# A minibinder for a Chondromyces response regulator

The target was a signal transduction response regulator from Chondromyces.

Target sequence: MHWESMPPSDGPCSSEPRPGDPPPEGAAQRPYRILLVEDHLMSGDILVRRLRRRGYQVLWAQDGAEGVAMAASLQPDLVLMDLNLPVLDGIEAMERLKAMPATQGIPVIALTAHVTPEAQRRCLQAGAEAWEGKPVNFERLLARIVSIQVSQRPCATTDGS

Starting binder: PEEELYEAFFEYLKEQDEKFVKKLYKIFDYLYENYEKLPLSGKERKELEKYFEFFYDVFEKYLEERQ

Predicted starting complex, target first:
Amino acid sequence: MHWESMPPSDGPCSSEPRPGDPPPEGAAQRPYRILLVEDHLMSGDILVRRLRRRGYQVLWAQDGAEGVAMAASLQPDLVLMDLNLPVLDGIEAMERLKAMPATQGIPVIALTAHVTPEAQRRCLQAGAEAWEGKPVNFERLLARIVSIQVSQRPCATTDGS
Amino acid sequence: PEEELYEAFFEYLKEQDEKFVKKLYKIFDYLYENYEKLPLSGKERKELEKYFEFFYDVFEKYLEERQ
Repeated sequence: MHWESMPPSDGPCSSEPRPGDPPPEGAAQRPYRILLVEDHLMSGDILVRRLRRRGYQVLWAQDGAEGVAMAASLQPDLVLMDLNLPVLDGIEAMERLKAMPATQGIPVIALTAHVTPEAQRRCLQAGAEAWEGKPVNFERLLARIVSIQVSQRPCATTDGS
Repeated sequence: PEEELYEAFFEYLKEQDEKFVKKLYKIFDYLYENYEKLPLSGKERKELEKYFEFFYDVFEKYLEERQ
């Protein structure tokens, strides 16, 4: 077996695993799951498609009550909550998520047309991890999602022991 | 040139009714879903993807202005 003497510059297919290690489980690991709560059909469709193209599994609820129910039953890793929702508004939906043991640990990014300090305070008081103004700057939204996703990685407590 | 196209497309969308904009969005999204079937270089694909993402940004801006 001479693969151990292979040059390290094998191009993009060179893996971080050392020779003899099993392949990393990242390819078999479930995708990061995002629940989008957005009632506007075209707005929701844009975000769903853009996020899915970046490799996320995206679930879509069209009102706050549906969003709360789906978060509880499907356990997404992150919620994107539009605050301008009919029936159950986004602030109340976030408050319900944070009051329930099953969902209180799920980070929420609020999407809001109101970028005033008062609106920001309301989002934080309701338990939002972050907020993003509308129209959504998609690259900035991705950066916030990635930041939260990195902070959610399990620490060394499960380091493959 | 990308910025000029972005601005021209946004001004164009503002003059259209919502039903037509929804049709344009569906056509655009279909093209983005299927462009990988074209015989493009990696550099050409990255360039085209940049334009698709700019167009999504235009649709987002259009929707926010109408809400």

Every structure and binding effect described here is a computational prediction rather than a measurement.

## Helix 2 beside the target's Arg53 and Met42

The first step was Y32M, and this variant was predicted to perform worse against the target than the reference, the best design so far (here the starting binder). Tyr32, in binder helix 2, had rested against the target's Arg53, which methionine only grazed. A flat aromatic ring probably supported the arginine better than a flexible chain could.

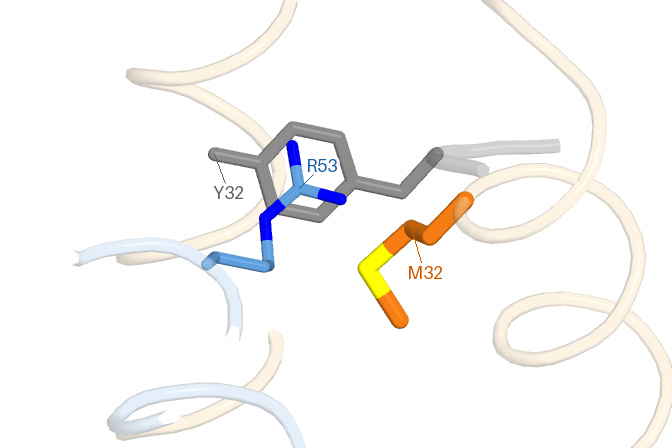
Y32M beside the target's Arg53, with the old side chain gray, the new one orange and target residues blue. Only one of the repeated predictions is pictured each time, with dashes for its possible hydrogen bonds; the text counts only contacts that most of the models share.

Where K22V was made, predicted affinity was preserved, and the reference stayed. Lysine and valine at this helix 2 position both merely brushed the target's Met42, so neither charge nor length seemed to matter much.

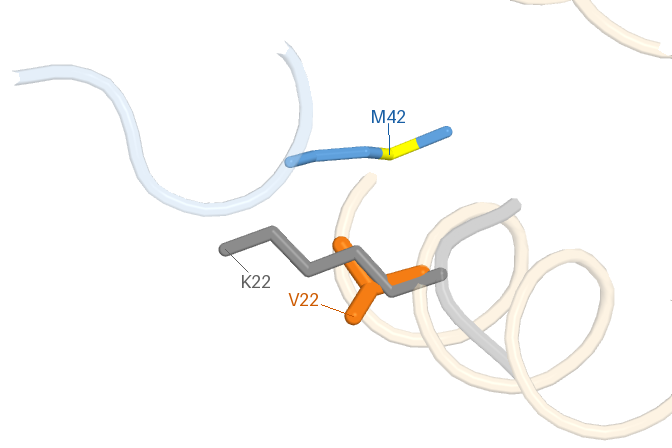
K22V near the target's Met42.

## Helix 3 along the target's Met42, Ile46 and Arg50

In the L63I variant, the modelled bond with the target was about as strong as in the reference, so Leu63 was retained. Isoleucine kept leucine's contacts with the target's Met42 and Ser43 and also reached His40. Elsewhere, the binder's Tyr35 gained packing and a hydrogen bond with Arg53, while its Phe59 lost Met42. These similar hydrophobic side chains appeared interchangeable.

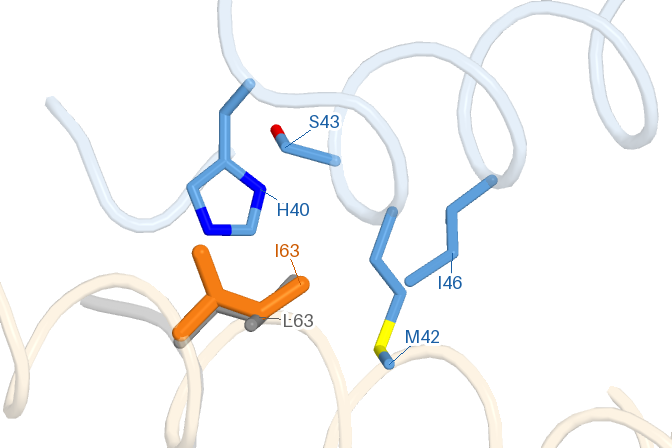
L63I with the target's His40, Met42, Ser43 and Ile46.

Predicted affinity following E53G turned out far lower. The binder's Glu53 had held the target's Arg50 through a salt bridge and a backbone hydrogen bond, and the variant could not be placed reliably on the target. Glycine removed the negative charge and may also have loosened helix 3.

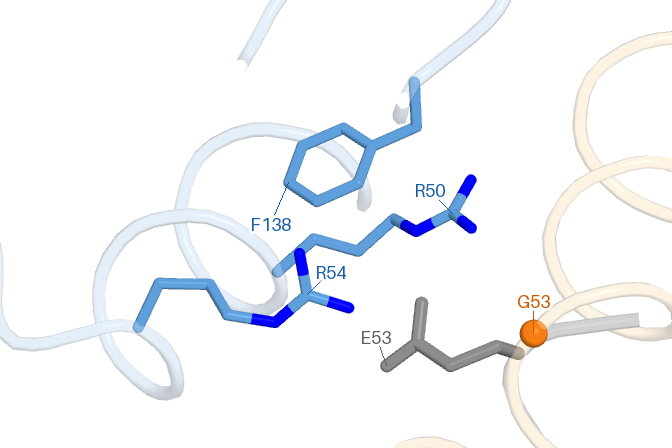
E53G laid onto the earlier design's pose, with the target's Arg50, Arg54 and Phe138.

Against the target, the F59Y/K61M variant was predicted to perform far worse than the reference. The binder's Phe59 had lain against the target's Met42, while Lys61 only skimmed Pro135. The variant's binding position was uncertain. A new hydroxyl beside the nonpolar methionine might have been costly, but the two mutations could not be judged separately.

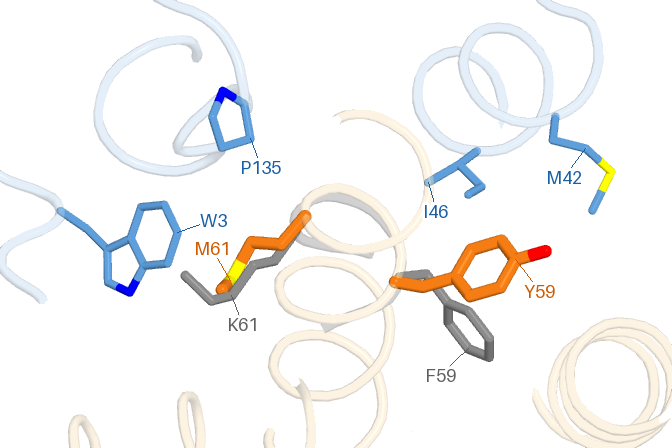
F59Y/K61M with the target's Trp3, Met42, Ile46 and Pro135.

Where Y56F was made, computed affinity fell sharply. The binder's Tyr56 had nestled against the target's Ile46 and Arg50, and removing just its hydroxyl left no trustworthy model of the complex. The contacts did not explain this, since they showed no hydrogen bond from that group.

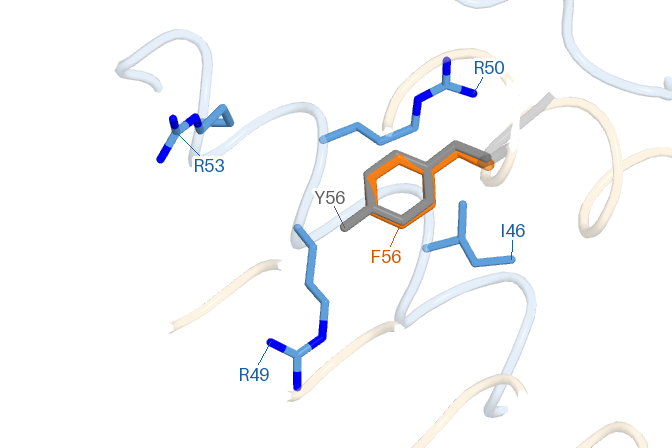
Y56F with the target's Ile46, Arg49, Arg50 and Arg53.

In the Y56R variant, the predicted bond with the target was much weaker than in the reference. Again no dependable binding arrangement emerged. Arginine gave up the ring that had met Ile46 and Arg50 and probably brought repulsion to this arginine-rich surface. Together with Y56F, this suggested a need for tyrosine specifically.

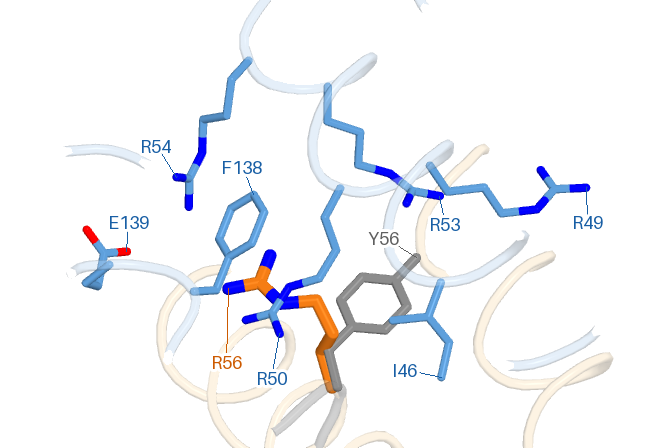
Y56R laid onto the earlier design's pose, with the target's Ile46, Arg49, Arg50, Arg53, Arg54, Phe138 and Glu139.

## The target's Asp45 and Arg49, and binder helix 1

Predicted affinity following D29N turned out higher, and this variant became the reference. Asp29, in binder helix 2, had formed a salt bridge with the target's Arg49 but sat close to the negatively charged Asp45. Neutral asparagine gave up the bridge, stayed against Arg49 and hydrogen-bonded to Asp45. Turning a repulsion into a hydrogen bond apparently outweighed the loss.

Other binder residues gained as well: Tyr25 hydrogen-bonded to the backbone of the target's Ile46, Glu36 formed a salt bridge with Arg53, and Leu63 reached His40.

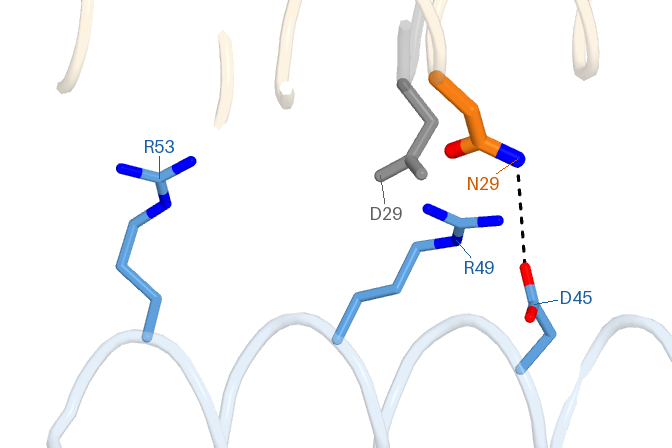
D29N with the target's Asp45, Arg49 and Arg53.

Against the target, the F10L variant was predicted to perform on par with the new reference, and it was not carried forward. Neither side chain at this helix 1 position touched the target consistently, which probably explained the tolerance.

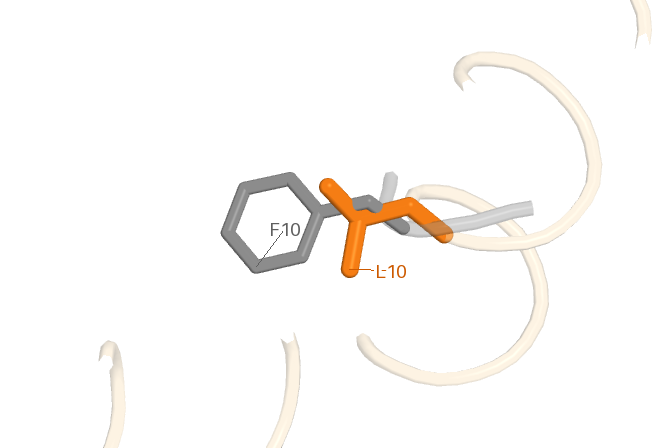
F10L, with no target residue close enough to be drawn.

## Helices 2 and 3 from the target's His40 to Arg54

Where L63H was made, modelled affinity dropped steeply. Histidine kept the target's His40 and Met42 but lost Ser43. The binder's Gln67 gained packing and a hydrogen bond with His40, yet Asn29 lost its bond to Asp45 and Glu60 left Ile46. A rigid, polar ring may have fitted poorly where leucine and isoleucine had been accepted.

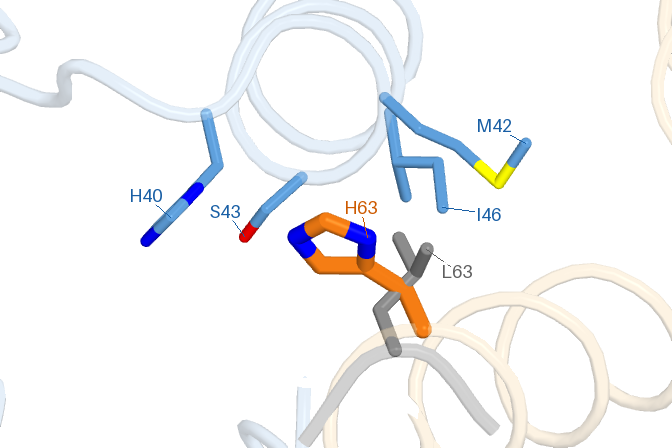
L63H with the target's His40, Met42, Ser43 and Ile46.

In the K61Q variant, the computed bond with the target was about as strong as in the reference, which was kept. Glutamine, like lysine, made only glancing contact with the target's Pro135 from helix 3. The positive charge therefore seemed dispensable, though this did not show whether methionine had been harmless in F59Y/K61M.

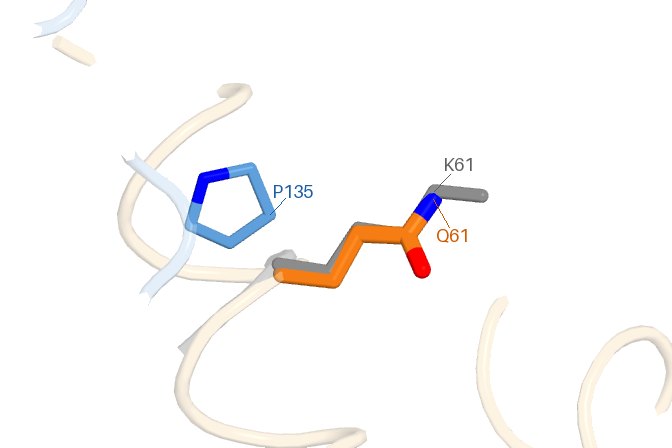
K61Q near the target's Pro135.

Predicted affinity following E53F turned out far lower. In the reference, the binder's Glu53 now formed salt bridges with the target's Arg54 as well as Arg50, alongside its backbone hydrogen bond to Arg50. With phenylalanine, the complex could not be modelled with confidence. Since both tiny glycine and a bulky ring fared badly, the missing negative charge was the likeliest shared cause.

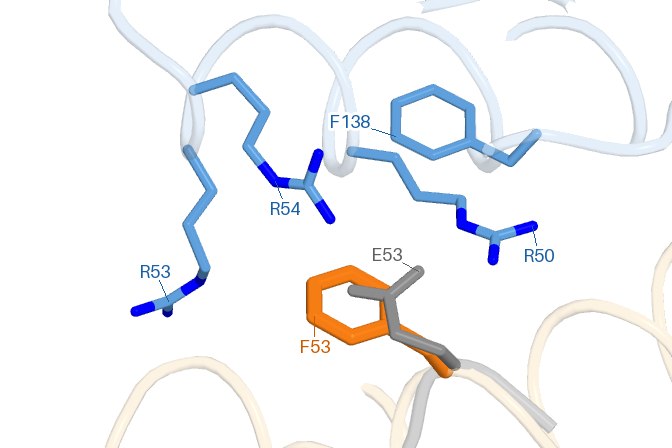
E53F laid onto the earlier design's pose, with the target's Arg50, Arg53, Arg54 and Phe138.

Against the target, the Y25F/N29K variant was predicted to perform far worse than the reference. The binder's Tyr25 had covered the target's Met42, Asp45 and Ile46, hydrogen-bonding to Asp45 and the Ile46 backbone, while Asn29 had bonded to Asp45 and leaned on Arg49. The variant found no reliable placement. Losing the hydroxyl or setting lysine beside Arg49 could each have hurt, but neither was tested alone.

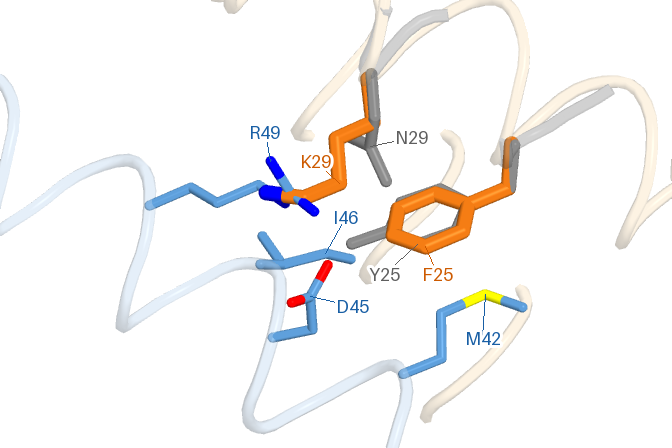
Y25F/N29K laid onto the earlier design's pose, with the target's Met42, Asp45, Ile46 and Arg49.

## The end of helix 3 and the target's Lys134–Pro135 loop

Where L63A/E64V was made, predicted affinity climbed steeply, and both mutations joined D29N in the reference. Ala63 kept the target's Met42 and Ser43 but no longer reached His40, and Val64 lay against Lys134 and Pro135, as glutamate had. Among other binder residues, Tyr62 gained Met42, Gln67 gained His40, and Glu60 moved from Ile46 to Pro135.

A smaller residue at 63 may have let the helix settle differently, while valine may have suited the nonpolar proline ring and lysine stem. Neither mutation could be credited alone.

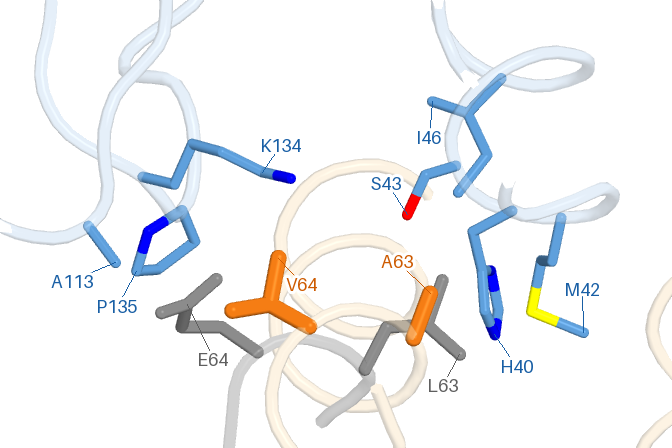
L63A/E64V with the target's His40, Met42, Ser43, Ile46, Ala113, Lys134 and Pro135.

## The target's arginine-rich helix

In the E36K/D57E variant, the modelled bond with the target was much weaker than in the reference. Glu36, in binder helix 2, had formed a salt bridge with the target's Arg53, whereas lysine made no lasting contact. In helix 3, Glu57 preserved aspartate's bridge to Arg50.

Elsewhere, the binder's Glu53 lost its bridge to Arg54, Phe59 replaced Tyr62 against Met42, and Tyr35 hydrogen-bonded to Arg53. The charge reversal was the more obvious suspect, although the longer side chain at 57 could also have contributed.

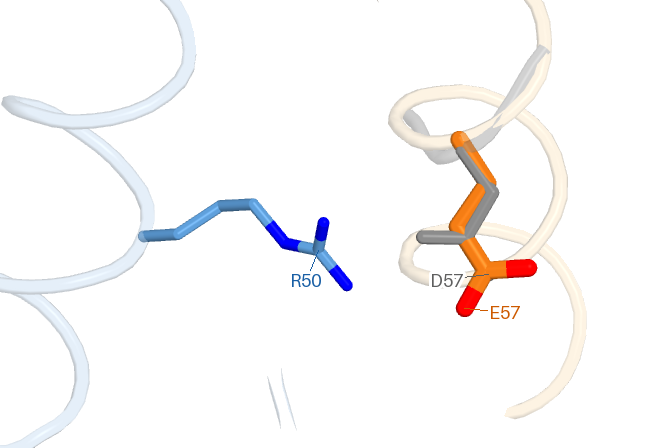
D57E beside the target's Arg50.

Predicted affinity following N29Q turned out far lower. Glutamine still lay against the target's Arg49, but hydrogen-bonded to it instead of Asp45. The binder also lost the contacts of Tyr32 with Arg49, Glu53 with Arg54 and Tyr62 with Met42. The extra methylene probably carried the amide out of position, suggesting that length mattered here as well as charge.

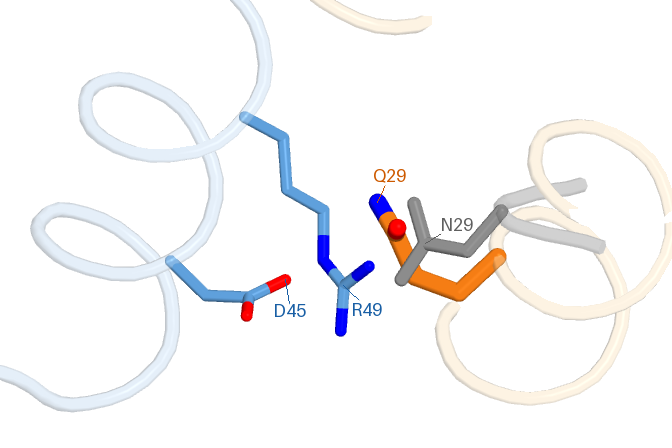
N29Q with the target's Asp45 and Arg49.

## What the target wants from a binder

The best design carried D29N/L63A/E64V. It had a confidently modelled interface and was predicted to bind far better than the starting binder.

Final binder: PEEELYEAFFEYLKEQDEKFVKKLYKIFNYLYENYEKLPLSGKERKELEKYFEFFYDVFEKYAVERQ

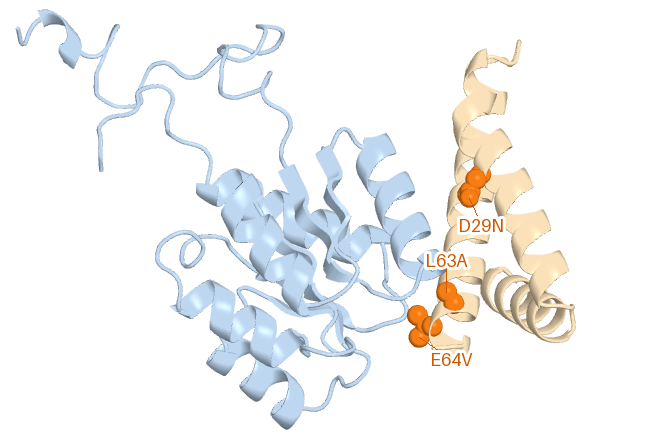
The final complex, with the target pale blue, the binder pale orange and the side chains that differ from the start as orange spheres.

The predictions favored acidic residues facing the target's arginines. In the final model, the binder's Glu53 paired with Arg50 and Arg54, Asp57 with Arg50, Glu33 with Arg49 and Glu36 with Arg53. Glu53 had the clearest support from single mutations. Beside the target's Asp45, however, binder position 29 favored short, neutral asparagine over aspartate or glutamine.

Binder tyrosines supplied much of the packing, with Tyr56 against Ile46 and Arg50, Tyr32 against Arg49 and Arg53, and Tyr25 over Met42, Asp45 and Ile46. At the end of helix 3, the predictions favored the small, nonpolar pair of Ala63 by Met42 and Ser43 and Val64 by Lys134 and Pro135. Binder positions 10, 22 and 61 each tolerated a single mutation.

The predictions argued against removing the acid at 53, replacing the tyrosines at 32 or 56, and putting histidine at 63. They also cautioned against positive charges near the target's arginines, though much of that evidence came from paired mutations.